Scientist: The target is nitrilotriacetate monooxygenase component B: MSAAHAFEPSPDHSRDLRTAFGCFGTGVTVICAQTPDGPVGMTANSFSAISLDPPLVLWAPSSSSKRHAAFVSAEHFCVHILAADQLSMARHFASNGTDFDAFDWYKGPLGAPTLRGCIAEFHCDTDAIHPAGDHSLILGLVRRVVHRANGKNGLLFDQSRFGQFSPTGPADQ

The starting minibinder is: RRFGMSFEEQREPLQRKREFLRRAAEQLRRRVANSAADGDGPSSSPSSRSFQRQLPLVQRALAKVEQKLAELDAAEAAQQ

Co-folded model of the target and the binder:
Amino acid sequence: MSAAHAFEPSPDHSRDLRTAFGCFGTGVTVICAQTPDGPVGMTANSFSAISLDPPLVLWAPSSSSKRHAAFVSAEHFCVHILAADQLSMARHFASNGTDFDAFDWYKGPLGAPTLRGCIAEFHCDTDAIHPAGDHSLILGLVRRVVHRANGKNGLLFDQSRFGQFSPTGPADQ
Amino acid sequence: RRFGMSFEEQREPLQRKREFLRRAAEQLRRRVANSAADGDGPSSSPSSRSFQRQLPLVQRALAKVEQKLAELDAAEAAQQ
Repeated sequence: MSAAHAFEPSPDHSRDLRTAFGCFGTGVTVICAQTPDGPVGMTANSFSAISLDPPLVLWAPSSSSKRHAAFVSAEHFCVHILAADQLSMARHFASNGTDFDAFDWYKGPLGAPTLRGCIAEFHCDTDAIHPAGDHSLILGLVRRVVHRANGKNGLLFDQSRFGQFSPTGPADQ
Repeated sequence: RRFGMSFEEQREPLQRKREFLRRAAEQLRRRVANSAADGDGPSSSPSSRSFQRQLPLVQRALAKVEQKLAELDAAEAAQQ
């Protein structure tokens, strides 16, 4: 029988804390904004749907990211919910924020760069920004939604591994 | 929705964004200065060049927010 691993958060335990956070599986997004210097995109797993009325979403870029200023300065952004077959897109925008030539993209209805083929898109006004430790929380007011009901599973991220959902119980109606 | 909000209801989120952007700009200025103090001069360091590129984006966003606040003040004054 393994004992539980208990610790207090500290700089010396940052890896342990990150591992524990990673036990919460998430979807995967790419979030895009337009800057005067061109399109910027960022892979993120911090996305949450917050409210239906008003329609609000959030996500949280790290303050240390080279892309942070682009997102806190943007008036509009687009959230892309990635499908399981879009792993290459997720990996690309995890490290490369400005090379959009590898993907089919266009300027969306609010002016944010928009990537084709994702299972859902949320076109947002930046509604609010709040400091949150080493991240910024960005709330978006959703102005337009595209949902592609094509039966594809979302790309998941769980314990630092990409995957997809596999249902194990009866369908919930 | 946002349509039909009072002048104060429209002003409040802009004021919060202005405060956030002012703090972000100040933090970036400090990071540029701290990178210079760490050795190789500010323009040659990758971290310093990143902060130097980010600062104008924040400053432009701040100027836009301040312009929107001024326009809102003018619209309120014209209604009186």

Every structure and binding effect here is computed, with nothing measured in an assay.

What does the replacement A24Y do in the binder's first helix?

Colleague: It gives a predicted gain and becomes the incumbent. Alanine has no lasting contact, whereas tyrosine lies against H68, A69 and V72 on a target helix and hydrogen-bonds to H68. A large ring with a polar tip probably suits this partly nonpolar surface, outweighing the loss of binder F20's contact with target H130 and binder L57's backbone hydrogen bond to target S73.

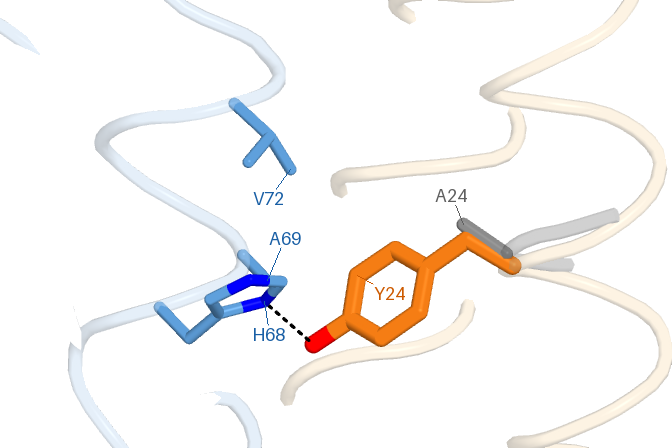
A24Y beside target H68, A69 and V72, with the old side chain gray, the new one orange and target residues blue. Throughout, dashed lines are the polar contacts of just the one model drawn; the text goes by what most predictions agree on, which may be fewer bonds.

Scientist: And F20M, one turn earlier?

Colleague: This mutant is a far poorer predicted binder. Phenylalanine bridges the target's helical V72 and strand residues I129 and P131; with methionine, the binder cannot be placed reliably. A flexible chain may be a poor substitute for a broad, rigid ring.

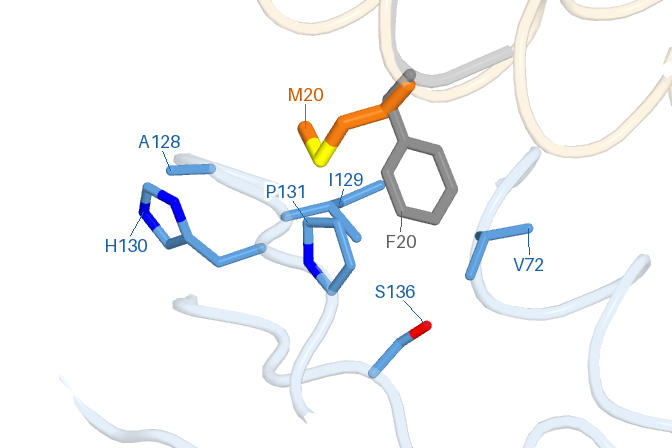
F20M laid onto the incumbent's pose, near target V72, I129 and P131.

Scientist: How about F20I+L57M, one in each helix?

Colleague: The predicted effect is negative. The binder sits differently, with I20 keeping only target I129 of the ring's three partners, and position 57 moving from target P36 to A69. Isoleucine may be too short to span the patch, but either replacement could be responsible.

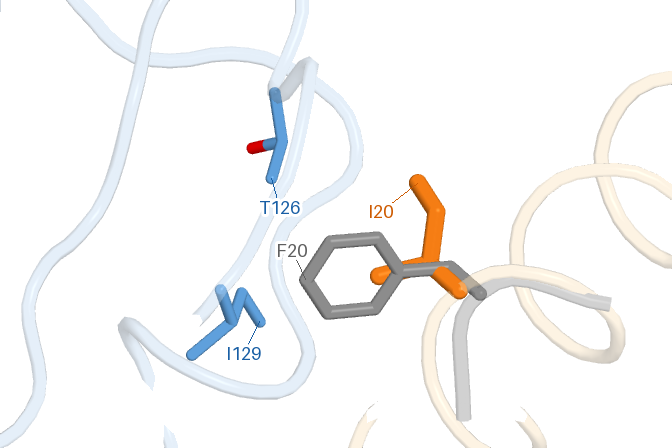
F20I near target T126 and I129, with the old binder laid onto the new pose.

Scientist: What happens with R60H in the second helix?

Colleague: Predicted binding is about the same, so the incumbent stays. Arginine only grazes the target's loop residues P36 and D37, while histidine rests against P36. The positive charge seems to contribute little.

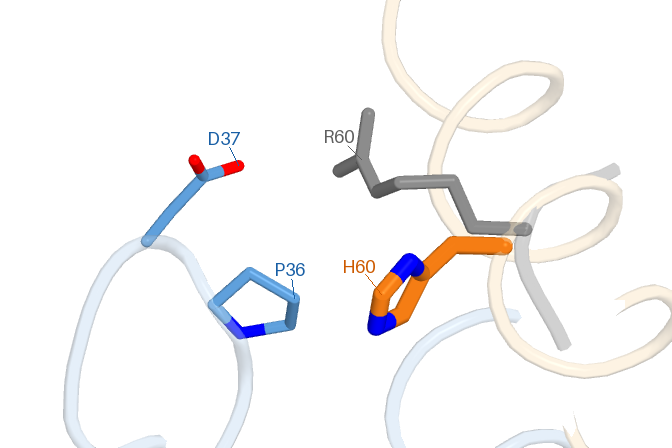
R60H beside target P36 and D37.

Scientist: And nearby V58I?

Colleague: The predicted effect is neutral, and valine stays. Both side chains touch target A69, so the extra carbon finds no new partner.

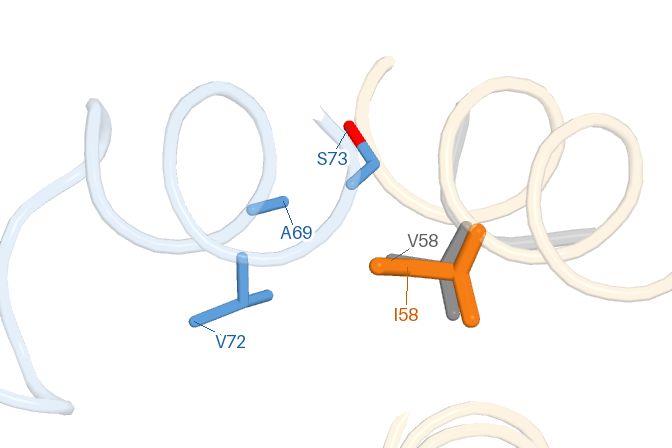
V58I beside target A69, V72 and S73.

Scientist: What does Y24R do?

Colleague: It brings a large predicted loss. Tyrosine covers target H68, A69 and V72, but the arginine mutant has no dependable placement. Arginine offers length and hydrogen bonding, which suggests that the ring matters, or that a charge is unwelcome here.

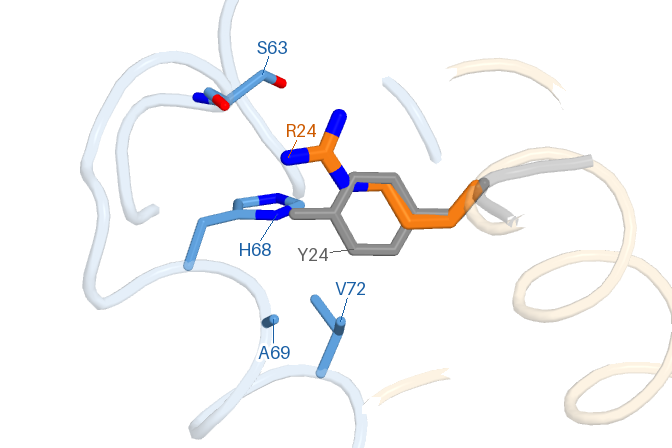
Y24R laid onto the incumbent's pose, near target H68, A69 and V72.

Scientist: And combined, as F20L+Y24R?

Colleague: That is expected to be a much weaker binder. Both rings flanking target V72 are gone, and its position on the target is uncertain. Since Y24R is so damaging alone, this says little about leucine at 20.

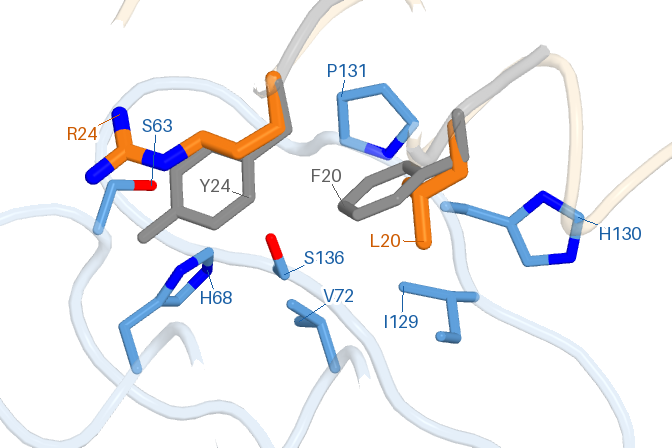
F20L+Y24R laid onto the incumbent's pose, near target H68, V72, I129 and P131.

Scientist: What about L21V, next to binder F20?

Colleague: It is predicted to impair binding. Leucine only brushes target V72 and S73, yet valine leaves the binding arrangement in doubt. Such light contacts don't explain the result, though valine's branching near the backbone may unsettle the helix.

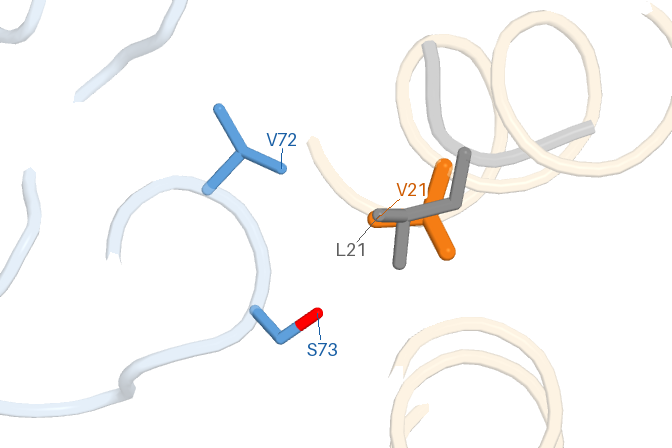
L21V beside target V72 and S73.

Scientist: How does P13K+K17R fare, earlier in that helix?

Colleague: It is a better predicted binder and takes over as the incumbent. Proline has no steady partner, while K13 forms a salt bridge with target D127. Position 17 trades a hydrogen bond to the target's A74 backbone for bonds to the backbone of T126 and D127, and also leans on T126. Arginine's several donors plausibly suit exposed backbone oxygens on this strand. Binder F3 also picks up target P54 and P55. The credit can't be divided between the two replacements.

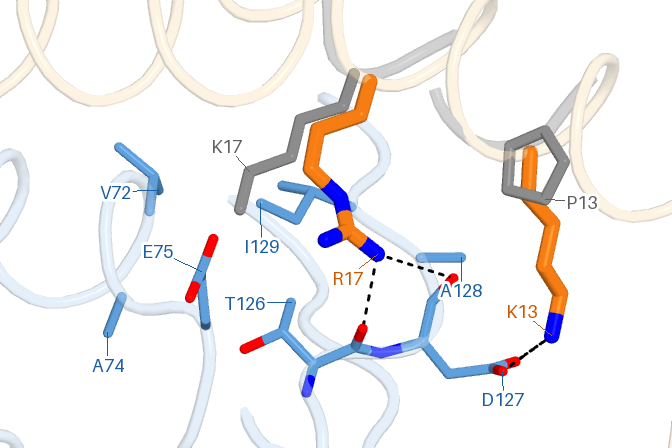
P13K+K17R near target A74, T126 and D127.

Scientist: What does F20M do in this background?

Colleague: The predicted effect is strongly negative. The ring still joins target V72, I129 and P131, and methionine again leaves no trustworthy placement. The new polar contacts apparently cannot compensate.

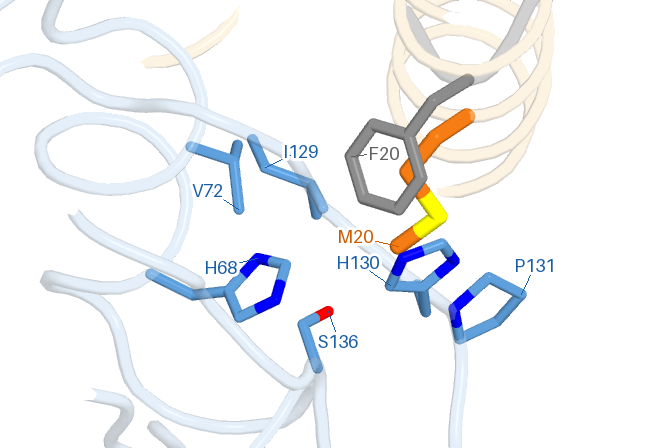
F20M near target V72, I129 and P131.

Scientist: And F3H, in the binder's opening loop?

Colleague: Predicted binding hardly changes, and the incumbent stands. Phenylalanine lies against target P54 and P55, while histidine holds no lasting contact, so that patch looks dispensable.

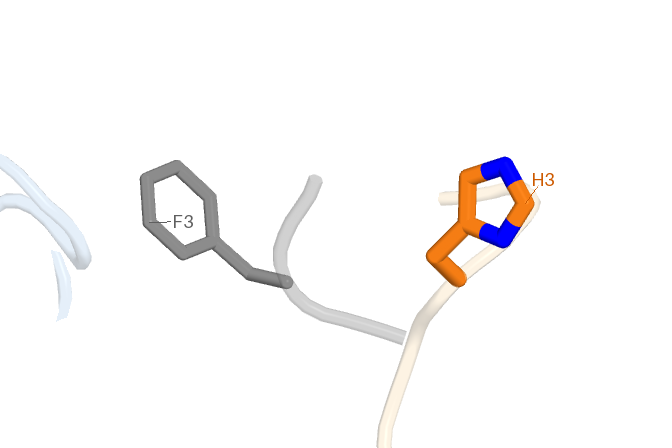
F3H, with the old binder laid onto the new pose and no target residue close enough to draw.

Scientist: What about P56S in the second helix?

Colleague: It is predicted to improve binding and is carried forward as the incumbent. Contacts don't account for this: neither residue steadily touches the target, and binder F3 loses target P54 and P55. Serine restores the backbone hydrogen-bond donor that proline lacks, which might steady the helix.

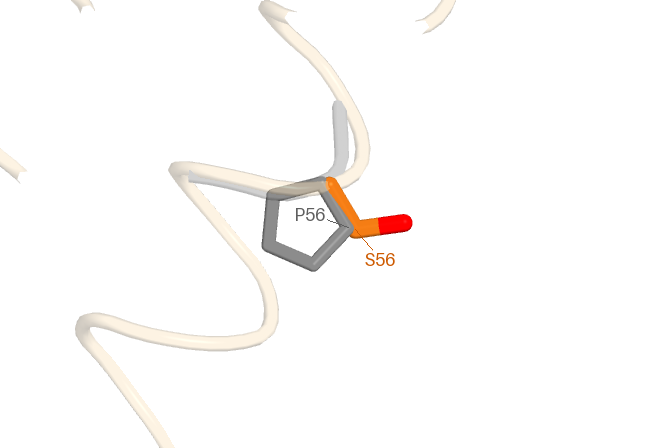
P56S, with no target residue close enough to draw.

Scientist: And L57E+A61V, along the same helix?

Colleague: The predicted loss is large. Leucine nestles against target P36 and A70, whereas glutamate leaves them for S73, which position 61 touches as either alanine or valine. Binder R17 swaps its strand hydrogen bonds for one to the target's V72 backbone, binder R60 loses P36, and F3 regains its proline contacts. A charge may suit the nonpolar site badly, or valine may crowd the interface; the pair can't distinguish these.

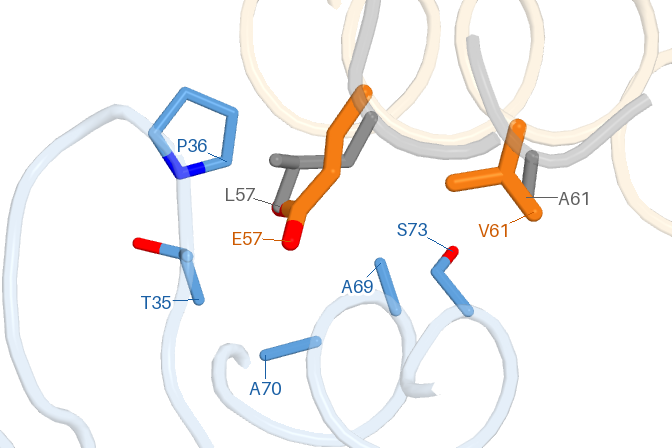
L57E+A61V near target P36, A70 and S73.

Scientist: What does S35A do in the first helix?

Colleague: It leaves predicted binding essentially level and is not kept. Neither residue engages the target, and a new contact between binder R17 and target I129 brings no clear benefit.

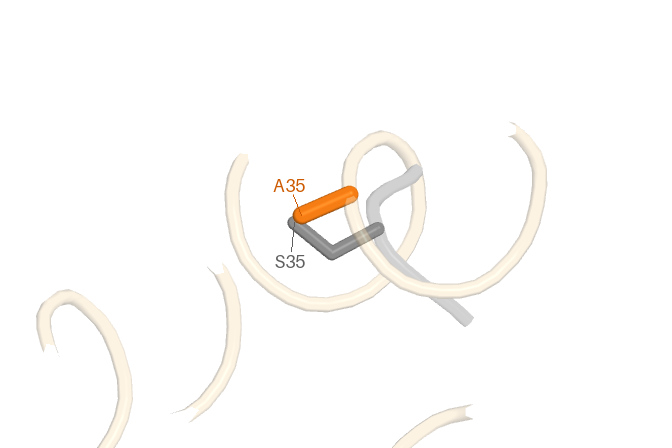
S35A, with no target residue close enough to draw.

Scientist: And Q27E?

Colleague: There is no real predicted gain or loss, so glutamine stays. Neither side chain has a steady target partner, which probably explains why the charge is tolerated.

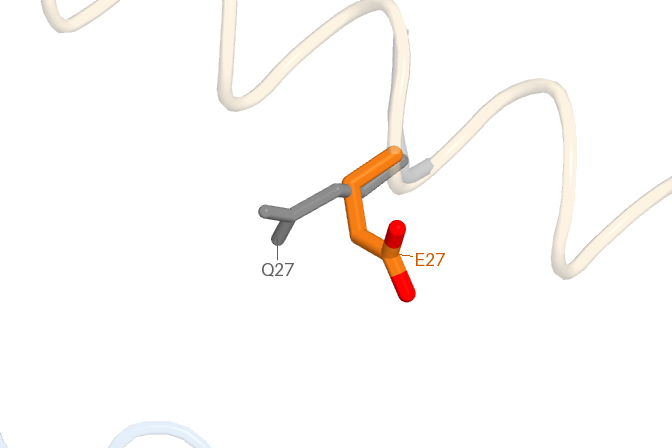
Q27E, with no target residue close enough to draw.

Scientist: How about R17K+L57R?

Colleague: This mutant is expected to be a far weaker binder. Lysine returns to the target's A74 backbone, giving up T126 and D127. R57 keeps target A70 and forms a salt bridge with D37 but loses P36, while binder F3 touches target P55. The new salt bridge seems not to repay the lost contacts, although neither replacement can be blamed alone.

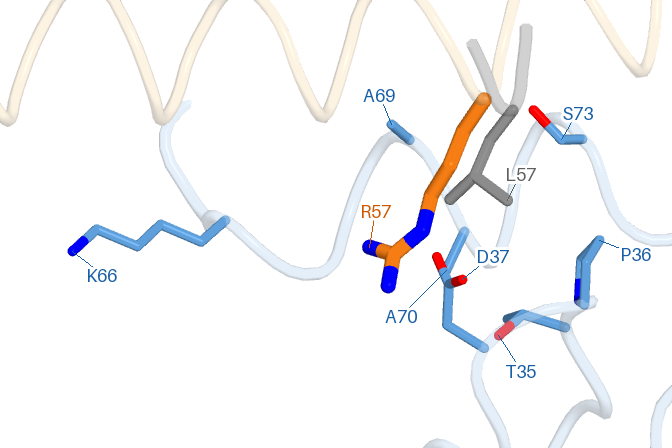
L57R near target P36, D37 and A70.

Scientist: Which design comes out best overall?

Colleague: The one carrying P13K+K17R+A24Y+P56S. It is a far better predicted binder than the start, with a confidently modelled interface: RRFGMSFEEQREKLQRRREFLRRYAEQLRRRVANSAADGDGPSSSPSSRSFQRQLSLVQRALAKVEQKLAELDAAEAAQQ

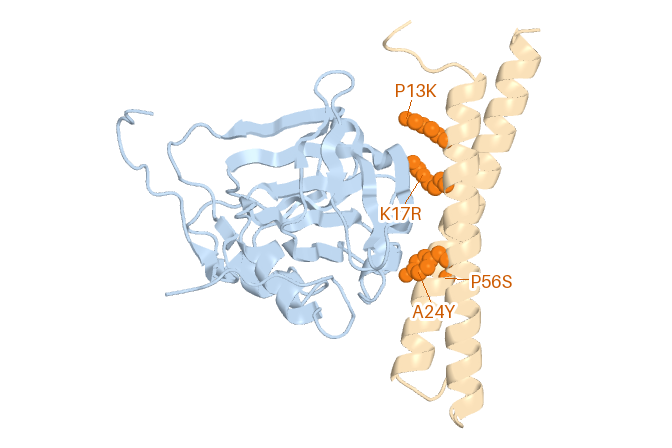
The final complex, with the target pale blue, the binder pale orange and side chains differing from the start as orange spheres.

Scientist: So what does this target want from a binder?

Colleague: The predictions favor two aromatic rings on the first helix: phenylalanine at 20, spanning target V72, I129 and P131, and tyrosine at 24, covering H68, A69 and V72 with hydrogen bonds to H68 and the A69 backbone. Beside them, they favor K13 and R17 as a pair, engaging target D127 and the strand backbone.

On the second helix, the favored design sets nonpolar L57 against target P36 and A70, small A61 against S73, and K68 in a salt bridge with E75, though that bridge is never probed. Serine is preferred to proline at 56, while binder positions 3, 27, 35, 58 and 60 tolerate the replacements tried.

The predictions argue against methionine at 20, arginine at 24 and valine at 21. Charges at 57 also look risky, though they appear only alongside other replacements.